The starting design was a 126-residue nanobody directed at a PqqD family protein from unclassified Elusimicrobiota. It sat with its CDR3 spread across the target's helices and a neighbouring strand, and its CDR1 against an acidic helical face. All structures were computed, and every gain or loss in binding was likewise a prediction, not a measurement.

Target sequence: MKIKRNNKLPWRVIDDTVYIVNPASSYLYSLNPLGRRIWDLISKPVTLEFIIDKLYSEYDVDKETLKDDIEEFFRIMGTHHLIAN

Starting nanobody: QVQLVESGGGLVQAGDSLRLSCAASGRTLSNYSMAWFRQAPGKEREFVAAIDWSGRTTYYADSVRGRFTISKDNAKNTVNLRMNSLKSEDTAIYYCAALFAYFEGISDDPRSYNYWGQGTQVTVSS

Modelled complex:
């Protein structure tokens, strides 16, 4: 299964932070540089495994810890309708 | 996902101190920024204090600055709120909230937080 941005949401990058707006509620979600890196990776549909492998190659982190964190991040993103799959 | 349970609320007199605790299960809090919010009857939920995921940065609402202290205890997987010099205006249900570390910083907007506890009542009598 591939993951991609919810392209209906306006968003901007300011000073390495991604701001994503829910147009219906005007709620603002802010992603820090690590969340932004993931946001960049899902600009096109990609698998969870691709994201984990890519970030593992870029960061000095235990792979199982990274996998758990990325899965939690996407669960939260899904709850807020920030991604599509 | 993480489940949050607050404890330590109760009935106290003005000027007293109280310590609230928020215990997490499901995941460690090391990757979450944490906040306390409160809600008095008939009012909207308001920001009280926050601590970033690293434990290095804290923020306080003006109404509590200098009286309340937020801290994280990663060994016990808890976040705490020490409340000194309590006033009747502090009477509220206090809620613990968590924001995952991939989201930016600390927020005083309750809509930014990913997980919430059920709350604990603090009542300050005059």
């Amino acid at each position: 299964m591939k993951i991609k941005r919810n392209n209906k949401l306006p968003w901007r990058v300011i000073d390495d932070t991604v701001y994503i707006v829910n147009p219906a509620s005007s709620y603002l979600y802010s992603l820090n540089p690590l969340g932004r890196r993931i946001w960049d990776l899902i600009s096109k549909p990609v698998t969870l495994e691709f994201i984990i492998d890519k970030l593992y190659s870029e960061y000095d982190v235990d792979k199982e810890t990274l996998k758990d964190d990325i899965e939690e991040f996407f669960r939260i993103m899904g709850t807020h309708h920030l991604i599509a799959n | 996902q993480v489940q949050l349970v607050e404890s330590g609320g109760g009935l106290v007199q003005a000027g007293d101190s109280l310590r609230l605790s928020c215990a997490a299960s499901g995941r460690t809090l090391s990757n979450y920024s944490m906040a306390w919010f409160r809600q008095a009857p008939g009012k909207e939920r308001e920001f009280v204090a926050a601590i970033d995921w690293s434990g290095r940065t804290t923020y306080y609402a003006d109404s509590v600055r200098g009286r309340f202290t937020i801290s994280k205890d990663n060994a016990k997987n808890t976040v705490n709120l020490r409340m000194n010099s309590l006033k009747s205006e502090d009477t509220a249900i206090y809620y613990c909230a968590a924001l995952f570390a991939y989201f930016e910083g600390i927020s005083d907007d309750p809509r930014s937080y990913n997980y919430w506890g059920q709350g604990t009542q603090v009542t300050v009598s005059s």

Numbering is sequential along each chain and follows no antibody scheme. In CDR3, the binder's Phe100, Tyr102 and Phe103 met a largely nonpolar patch around the target's Phe73. In CDR1, its Arg27, Asn31 and Tyr32 faced the target's Asp68, Asp69 and Glu72. Each round altered the template, the best design so far, and was judged against it.

Round 1 made R27L+A101P. The binder's Arg27 had formed a salt bridge with the target's Asp69 and touched Asp68 and Glu72, while the backbone of its Ala101 hydrogen-bonded to the target's Asn32. The pair was predicted to be severely damaging. No reliable pose emerged. Leucine cannot pair with a carboxylate and proline constrains the backbone, so either could have been responsible.

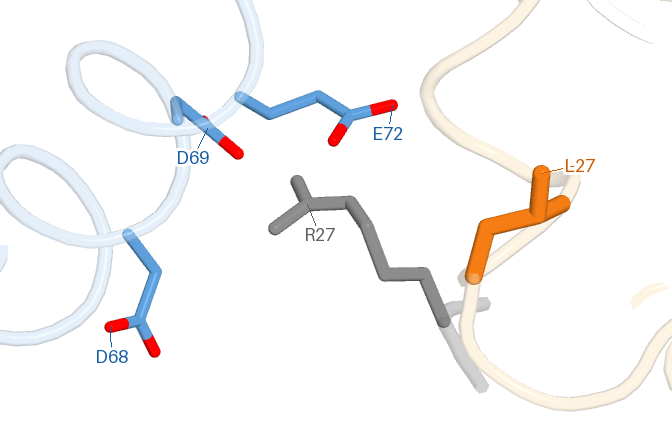
R27L laid onto the earlier pose beside Asp68, Asp69 and Glu72, with the old side chain gray, the new one orange and target residues blue. Here and below, any dashes link polar atoms that lie close in one sampled model; the text counts only contacts that most of the models share.

Round 2 combined R111E+Y115L in CDR3. Arg111 had rested on the target's Tyr27, and Tyr115 had hydrogen-bonded to the target's Glu72 and leaned on Ile76. The variant scored far below the template. Its placement was uncertain, but the loss of the tyrosine hydroxyl and the charge reversal were both plausible causes.

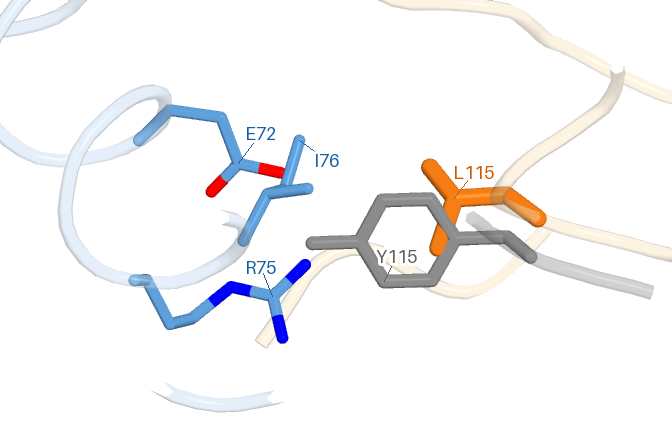
Y115L with the target's Glu72, Arg75 and Ile76.

Round 3 introduced W53P+E104S. Trp53 in CDR2 had no lasting contact, whereas Glu104 in CDR3 lay against the target's Thr17 and Ser30, pairing backbone to backbone with the latter. The change was predicted to be advantageous and became the template. Ser104 kept the pairing and touched the target's Asn32, while Pro53 stayed clear. A small, neutral side chain may have suited the strand edge, although the two substitutions were not separated.

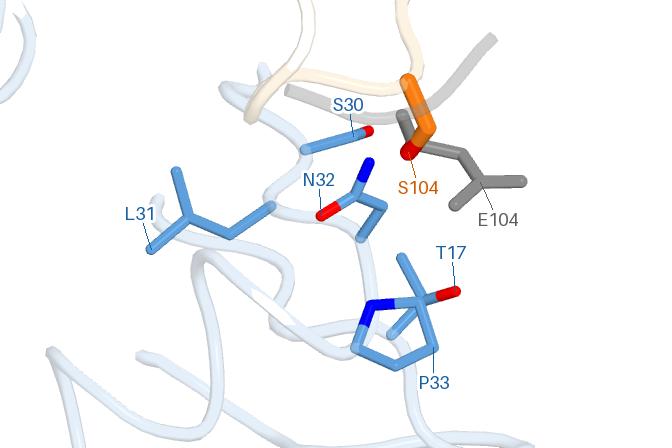
E104S with the target's Thr17, Ser30 and Asn32.

In round 4, T28S+N31R altered CDR1, where Thr28 made no steady contact and Asn31 hydrogen-bonded to the target's Asp69. This design scored above the template and replaced it. Arg31 now formed a salt bridge with Asp69, and the binder's Ser104 settled against the target's Ser30. Added positive charge on an acidic face was a likely explanation, though an indirect contribution from Ser28 remained possible.

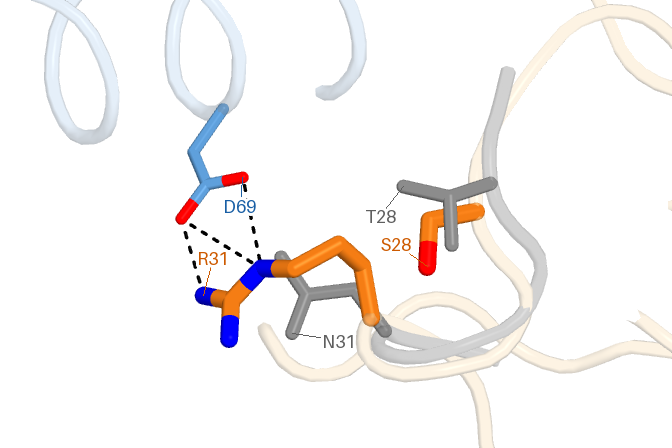
N31R and T28S with the target's Asp69.

Round 5 made the single substitution N114H, at a CDR3 position lying against the target's Ile76. It was predicted to be advantageous and was carried forward. His114 still touched Ile76, and the binder's Tyr102 gained a hydrogen bond to the target's Asp69. The flat imidazole ring may have covered the isoleucine better than an amide, subtly reseating the loop.

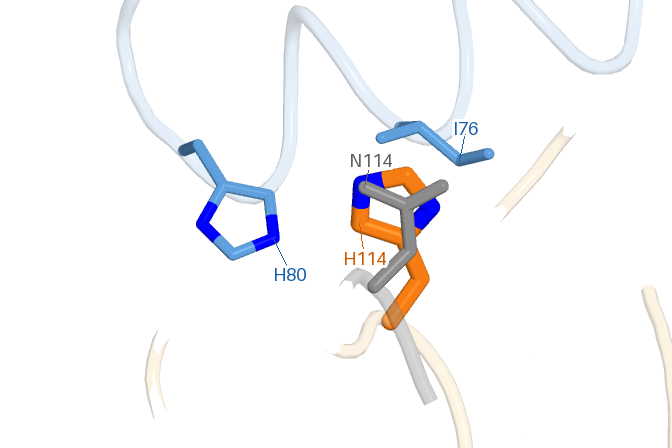
N114H with the target's Ile76 and His80.

Round 6 brought F100M+D109Q+S112V into CDR3. Phe100 had contacted the target's Asp69, Glu72, Phe73 and Ile76, Ser112 had hydrogen-bonded to the target's Tyr27, and Asp109 had no stable partner. The set was predicted to be severely damaging. Met100 reached the same residues, but Val112 lost Tyr27, Gln109 stayed free, and the binder's Arg27 exchanged its Asp69 salt bridge for others. A flexible methionine may have filled the site less well than a ring, though its share of the loss was unknown.

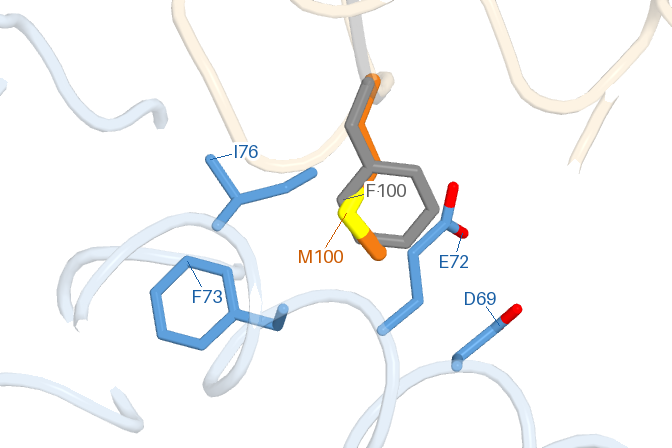
F100M with the target's Asp69, Glu72, Phe73 and Ile76.

Round 7 tested F100Q+S107T, changing the same helix-facing phenylalanine and a CDR3 serine without steady contacts. The result scored below the template. Gln100 hydrogen-bonded to the backbone of the target's Asp69 and kept the other neighbours, Thr107 made no contact, and the binder's Tyr102 lost its bond to Asp69. A polar amide was probably a poorer partner for the target's Phe73 and Ile76.

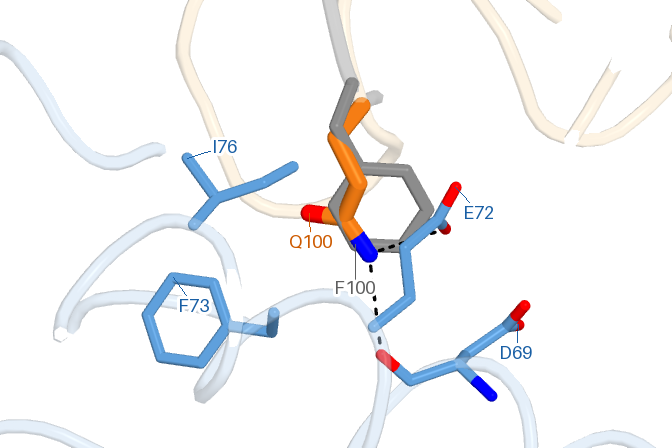
F100Q with the target's Asp69, Glu72, Phe73 and Ile76.

In round 8, R27G+R31P replaced both CDR1 arginines, each salt-bridged to the target's Asp69. The variant fell far below the template in predicted binding. Gly27 held no contact, Pro31 only grazed Asp69, and the binder's Tyr102 again lost its bond there. Removing the charge that complemented the acidic helix was the likely cause, perhaps compounded by an altered loop shape.

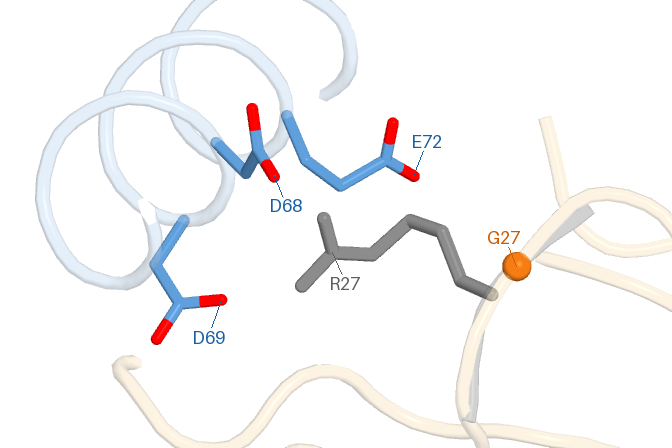
R27G with the target's Asp68, Asp69 and Glu72.

Round 9 applied Y32H+F100K+Y115K. The binder's Tyr32 and Tyr115 had both hydrogen-bonded to the target's Glu72, and its Phe100 had spanned the adjoining helical surface. The combination was predicted to be highly damaging. The model could not place this variant dependably. Positive charge near the acidic face apparently did not compensate for the lost aromatic side chains.

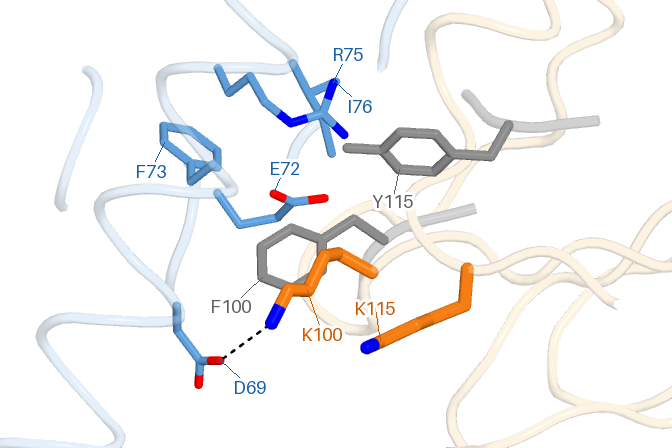
F100K and Y115K with the target's Asp69, Glu72, Phe73 and Ile76.

Round 10 made F103L+R111Y+S112N. Phe103 had nestled among the target's Leu31, Phe73, Ile76 and Met77, while Arg111 and Ser112 engaged the target's Tyr27. This design scored far below the template. Leu103 bonded to the Leu31 backbone but no longer reached Met77, and Asn112 merely brushed the target's Leu28. Tyr111 added contacts with the target's Tyr29 and His80, yet these peripheral gains may have counted for less than an underfilled hydrophobic pocket.

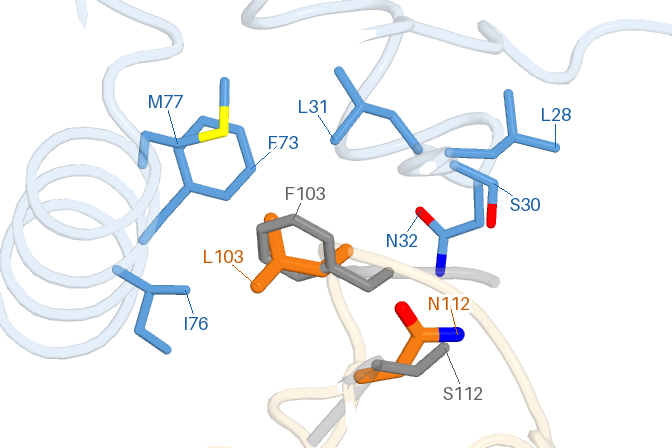
F103L and S112N with the target's Leu28, Leu31, Phe73, Ile76 and Met77.

Round 11 paired Y102Q+F103Y. Tyr102 had lain against the target's Leu34, Gly35, Ile38 and Phe73, bonding to Asp69 and the Asn32 backbone, with Phe103 in the adjacent pocket. The predicted damage was large. Tyr103 moved into the site Tyr102 had vacated, Gln102 kept only a bond to Asn32, and the binder's Ser104 lost its backbone pairing with the target's Ser30. The loop seemed to have slipped by one residue, filling one aromatic site at the expense of the other.

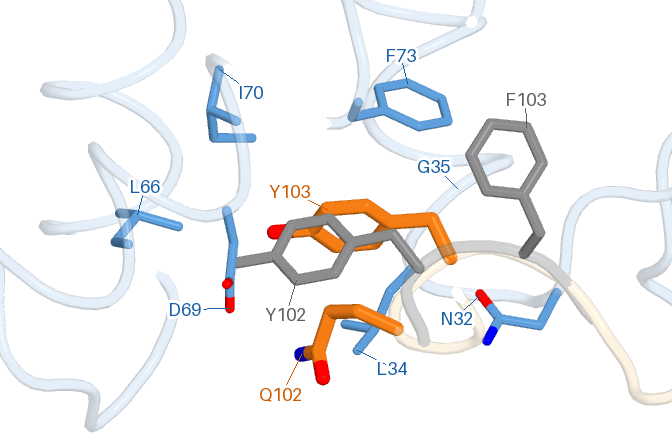
F103Y and Y102Q, with the old binder laid onto the new pose, near the target's Asn32, Leu34, Gly35, Asp69 and Phe73.

Round 12 tested H114V alone, replacing the histidine beside the target's Ile76. It scored far below the template. Val114 touched Ile76 and also the target's His80, but the binder's Arg27 and Ser104 lost hydrogen bonds to the target's backbone, while other bonds formed. The contacts did not readily explain so large a drop. Since asparagine and histidine both branch farther from the backbone, β-branched valine may have distorted the loop.

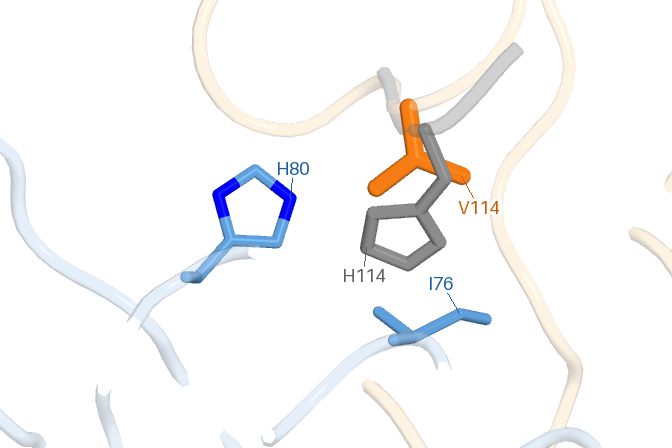
H114V with the target's Ile76 and His80.

Round 13 combined Y102V+S112G+Y115G. Tyr102 had occupied the site by the target's Leu34 and Ile38, Ser112 had bonded to the target's Tyr27, and Tyr115 had engaged Glu72 and Ile76. Together they were predicted to be severely damaging. Val102 retained only Phe73 and the Asn32 backbone pairing, Gly112 kept a backbone bond to Tyr27, and Gly115 lost touch altogether. Stripping away the tyrosine rings probably left too little buried surface.

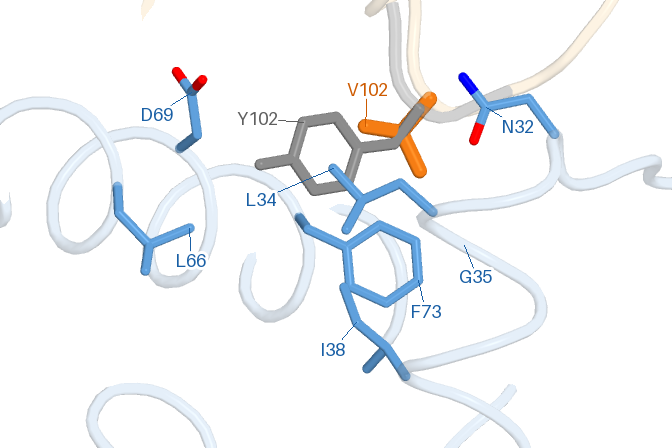
Y102V with the target's Asn32, Leu34, Ile38, Asp69 and Phe73.

In round 14, Y102L+S104P+R111Y changed residues that had met the target's Leu34 and Ile38 site, its Ser30 backbone and its Tyr27, respectively. The design scored far below the template. No trustworthy complex was obtained. Proline lacks the amide hydrogen used in strand pairing, and leucine lacks tyrosine's reach and hydroxyl, so there was more than one likely cause.

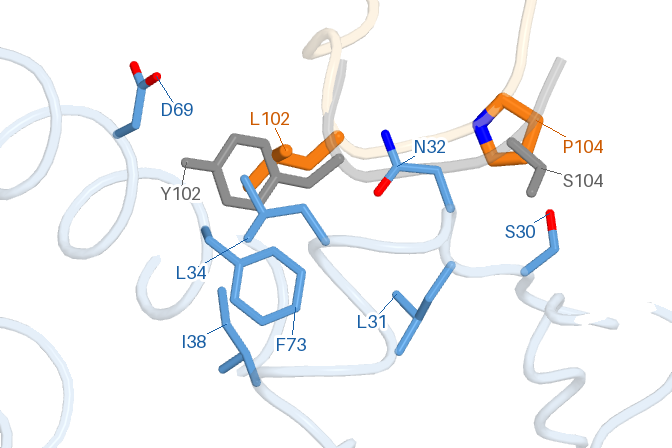
Y102L and S104P with the target's Ser30, Asn32, Leu34, Ile38 and Phe73.

Round 15 introduced A101M+S112G. Ala101 had bonded through its backbone to the target's Asn32, and Ser112 to the target's Tyr27. The pair was predicted to be advantageous and became the template. Met101 kept the backbone bond, Gly112 only skimmed Tyr27, and the binder's Arg27 drew closer to the target's Asp68. The contacts offered little explanation, but the result suggested that Ser112's bonds were dispensable and that the tyrosines had mattered more in round 13.

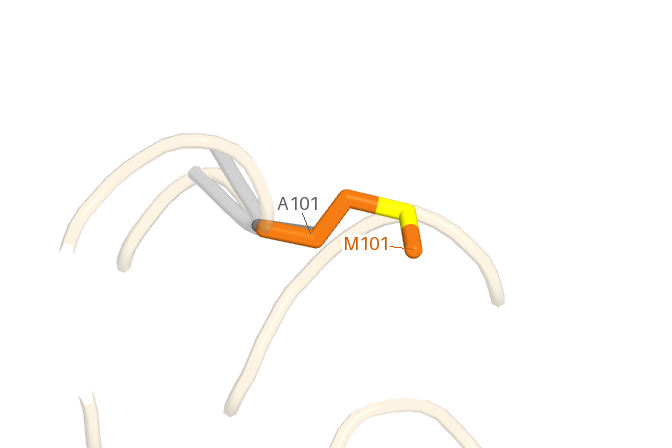
A101M, with no target residue close enough to be drawn.

Round 16 made F100N+S107G+D109W. Phe100 still covered the target's helix from Asp69 to Ile76, while Ser107 lightly touched the target's Tyr27 and Asp109 now rested on it. The variant scored below the template. Asn100 hydrogen-bonded to Glu72 and kept Ile76 but lost Phe73 and Asp69, and neither Gly107 nor Trp109 held a contact. The new polar bond probably could not repay the lost aromatic packing.

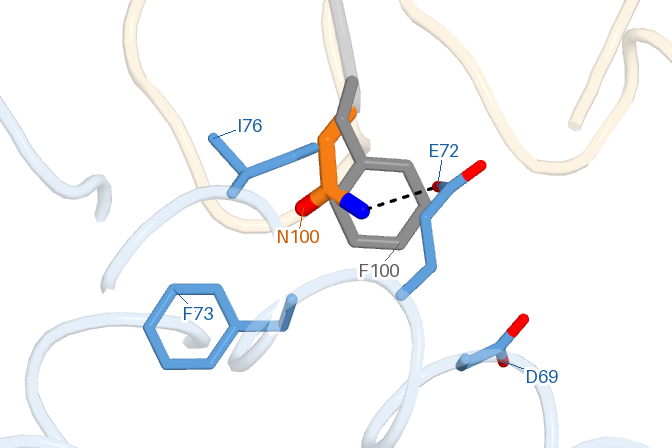
F100N with the target's Asp69, Glu72, Phe73 and Ile76.

Round 17 tested T57S+P110E+G112D. Thr57 in CDR2 and Pro110 in CDR3 had no steady contacts, and Gly112 grazed the target's Tyr27. The set was predicted to be tolerated, scoring about level with the template, which was retained. Asp112 hydrogen-bonded to Tyr27, while Ser57 and Glu110 remained unengaged. Other bonds formed too, but the binder's Ser104 lost its backbone pairing with the target's Ser30, so gains and losses may have cancelled.

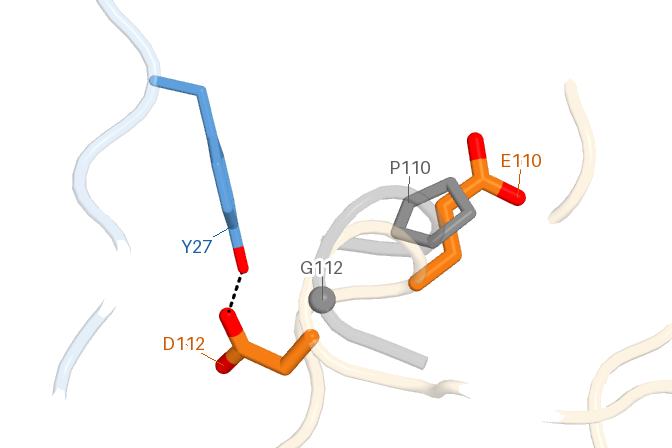
G112D and P110E with the target's Tyr27.

In round 18, F100N+D109I replaced the phenylalanine over the target's Phe73 and the aspartate on the target's Tyr27. This was predicted to be damaging. Asn100 again traded Phe73 contact for a bond to Glu72, and Ile109 disengaged. As in round 16, the binder's Tyr102 lost its bond to the target's Asp69. The repetition pointed toward position 100, although position 109 had changed both times.

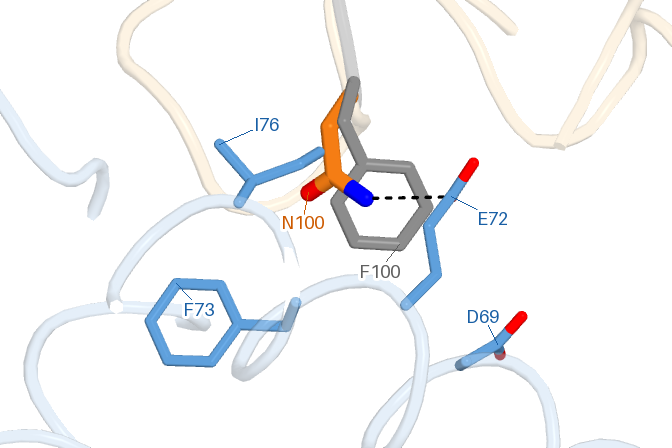
F100N with the target's Asp69, Glu72, Phe73 and Ile76.

Round 19 combined S33N+I106L+G112D. Ser33 in CDR1 and Ile106 in CDR3 had no persistent contacts, and Gly112 lay at the fringe of the target's Tyr27. The design scored above the template and was adopted. Asp112 and the backbone of the binder's Arg111 bonded to Tyr27 as in round 17, but this time Ser104 kept its pairing with the target's Ser30. That difference may have mattered, as may indirect effects of Asn33 and Leu106, neither of which engaged the target.

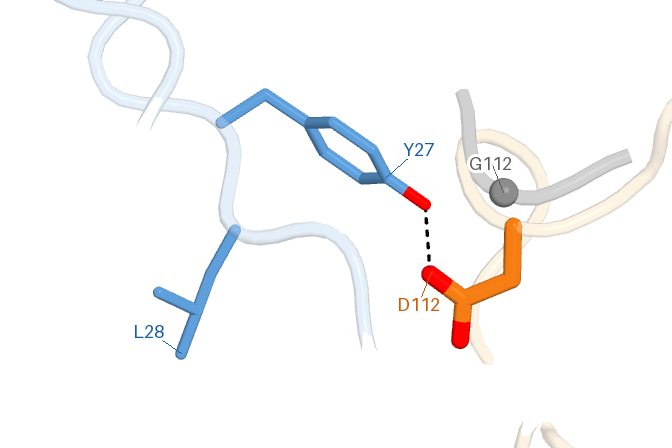
G112D with the target's Tyr27 and Leu28.

That design was the best overall, scoring far above the start in predicted binding, with a confidently modelled interface. It carried T28S+N31R+S33N+W53P+A101M+E104S+I106L+S112D+N114H.

Final nanobody: QVQLVESGGGLVQAGDSLRLSCAASGRSLSRYNMAWFRQAPGKEREFVAAIDPSGRTTYYADSVRGRFTISKDNAKNTVNLRMNSLKSEDTAIYYCAALFMYFSGLSDDPRDYHYWGQGTQVTVSS

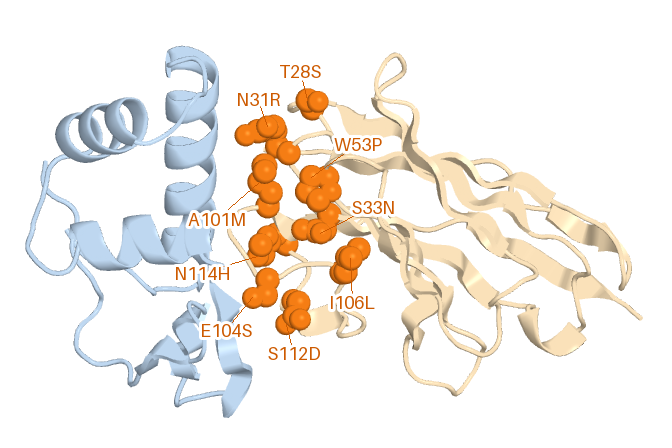
The final complex, with the target pale blue, the binder pale orange and the side chains that differ from the start as orange spheres.

The predictions favored an aromatic core in the binder: Phe100 over the target's Phe73 and Ile76, Tyr102 against Leu34, Gly35 and Ile38, and Phe103 by Leu31 and Met77. Around it, they favored binder arginines at 27 and 31 facing the target's Asp69, and tyrosines at 32 and 115 bonding to Glu72. They also favored intact backbone bonds from binder positions 101 to 104 to the target's Ser30 and Asn32, with a small serine at 104. Histidine was preferred at 114 to asparagine or valine, while 112, beside the target's Tyr27, accepted serine, glycine or aspartate.

Most of these preferences were inferred from grouped substitutions. On that evidence, the predictions argued against aliphatic or polar replacements for the core rings, removal of the CDR1 arginines, and proline where the CDR3 backbone bonds to the target. Extra contacts at the rim did not rescue a design whose core had been disturbed.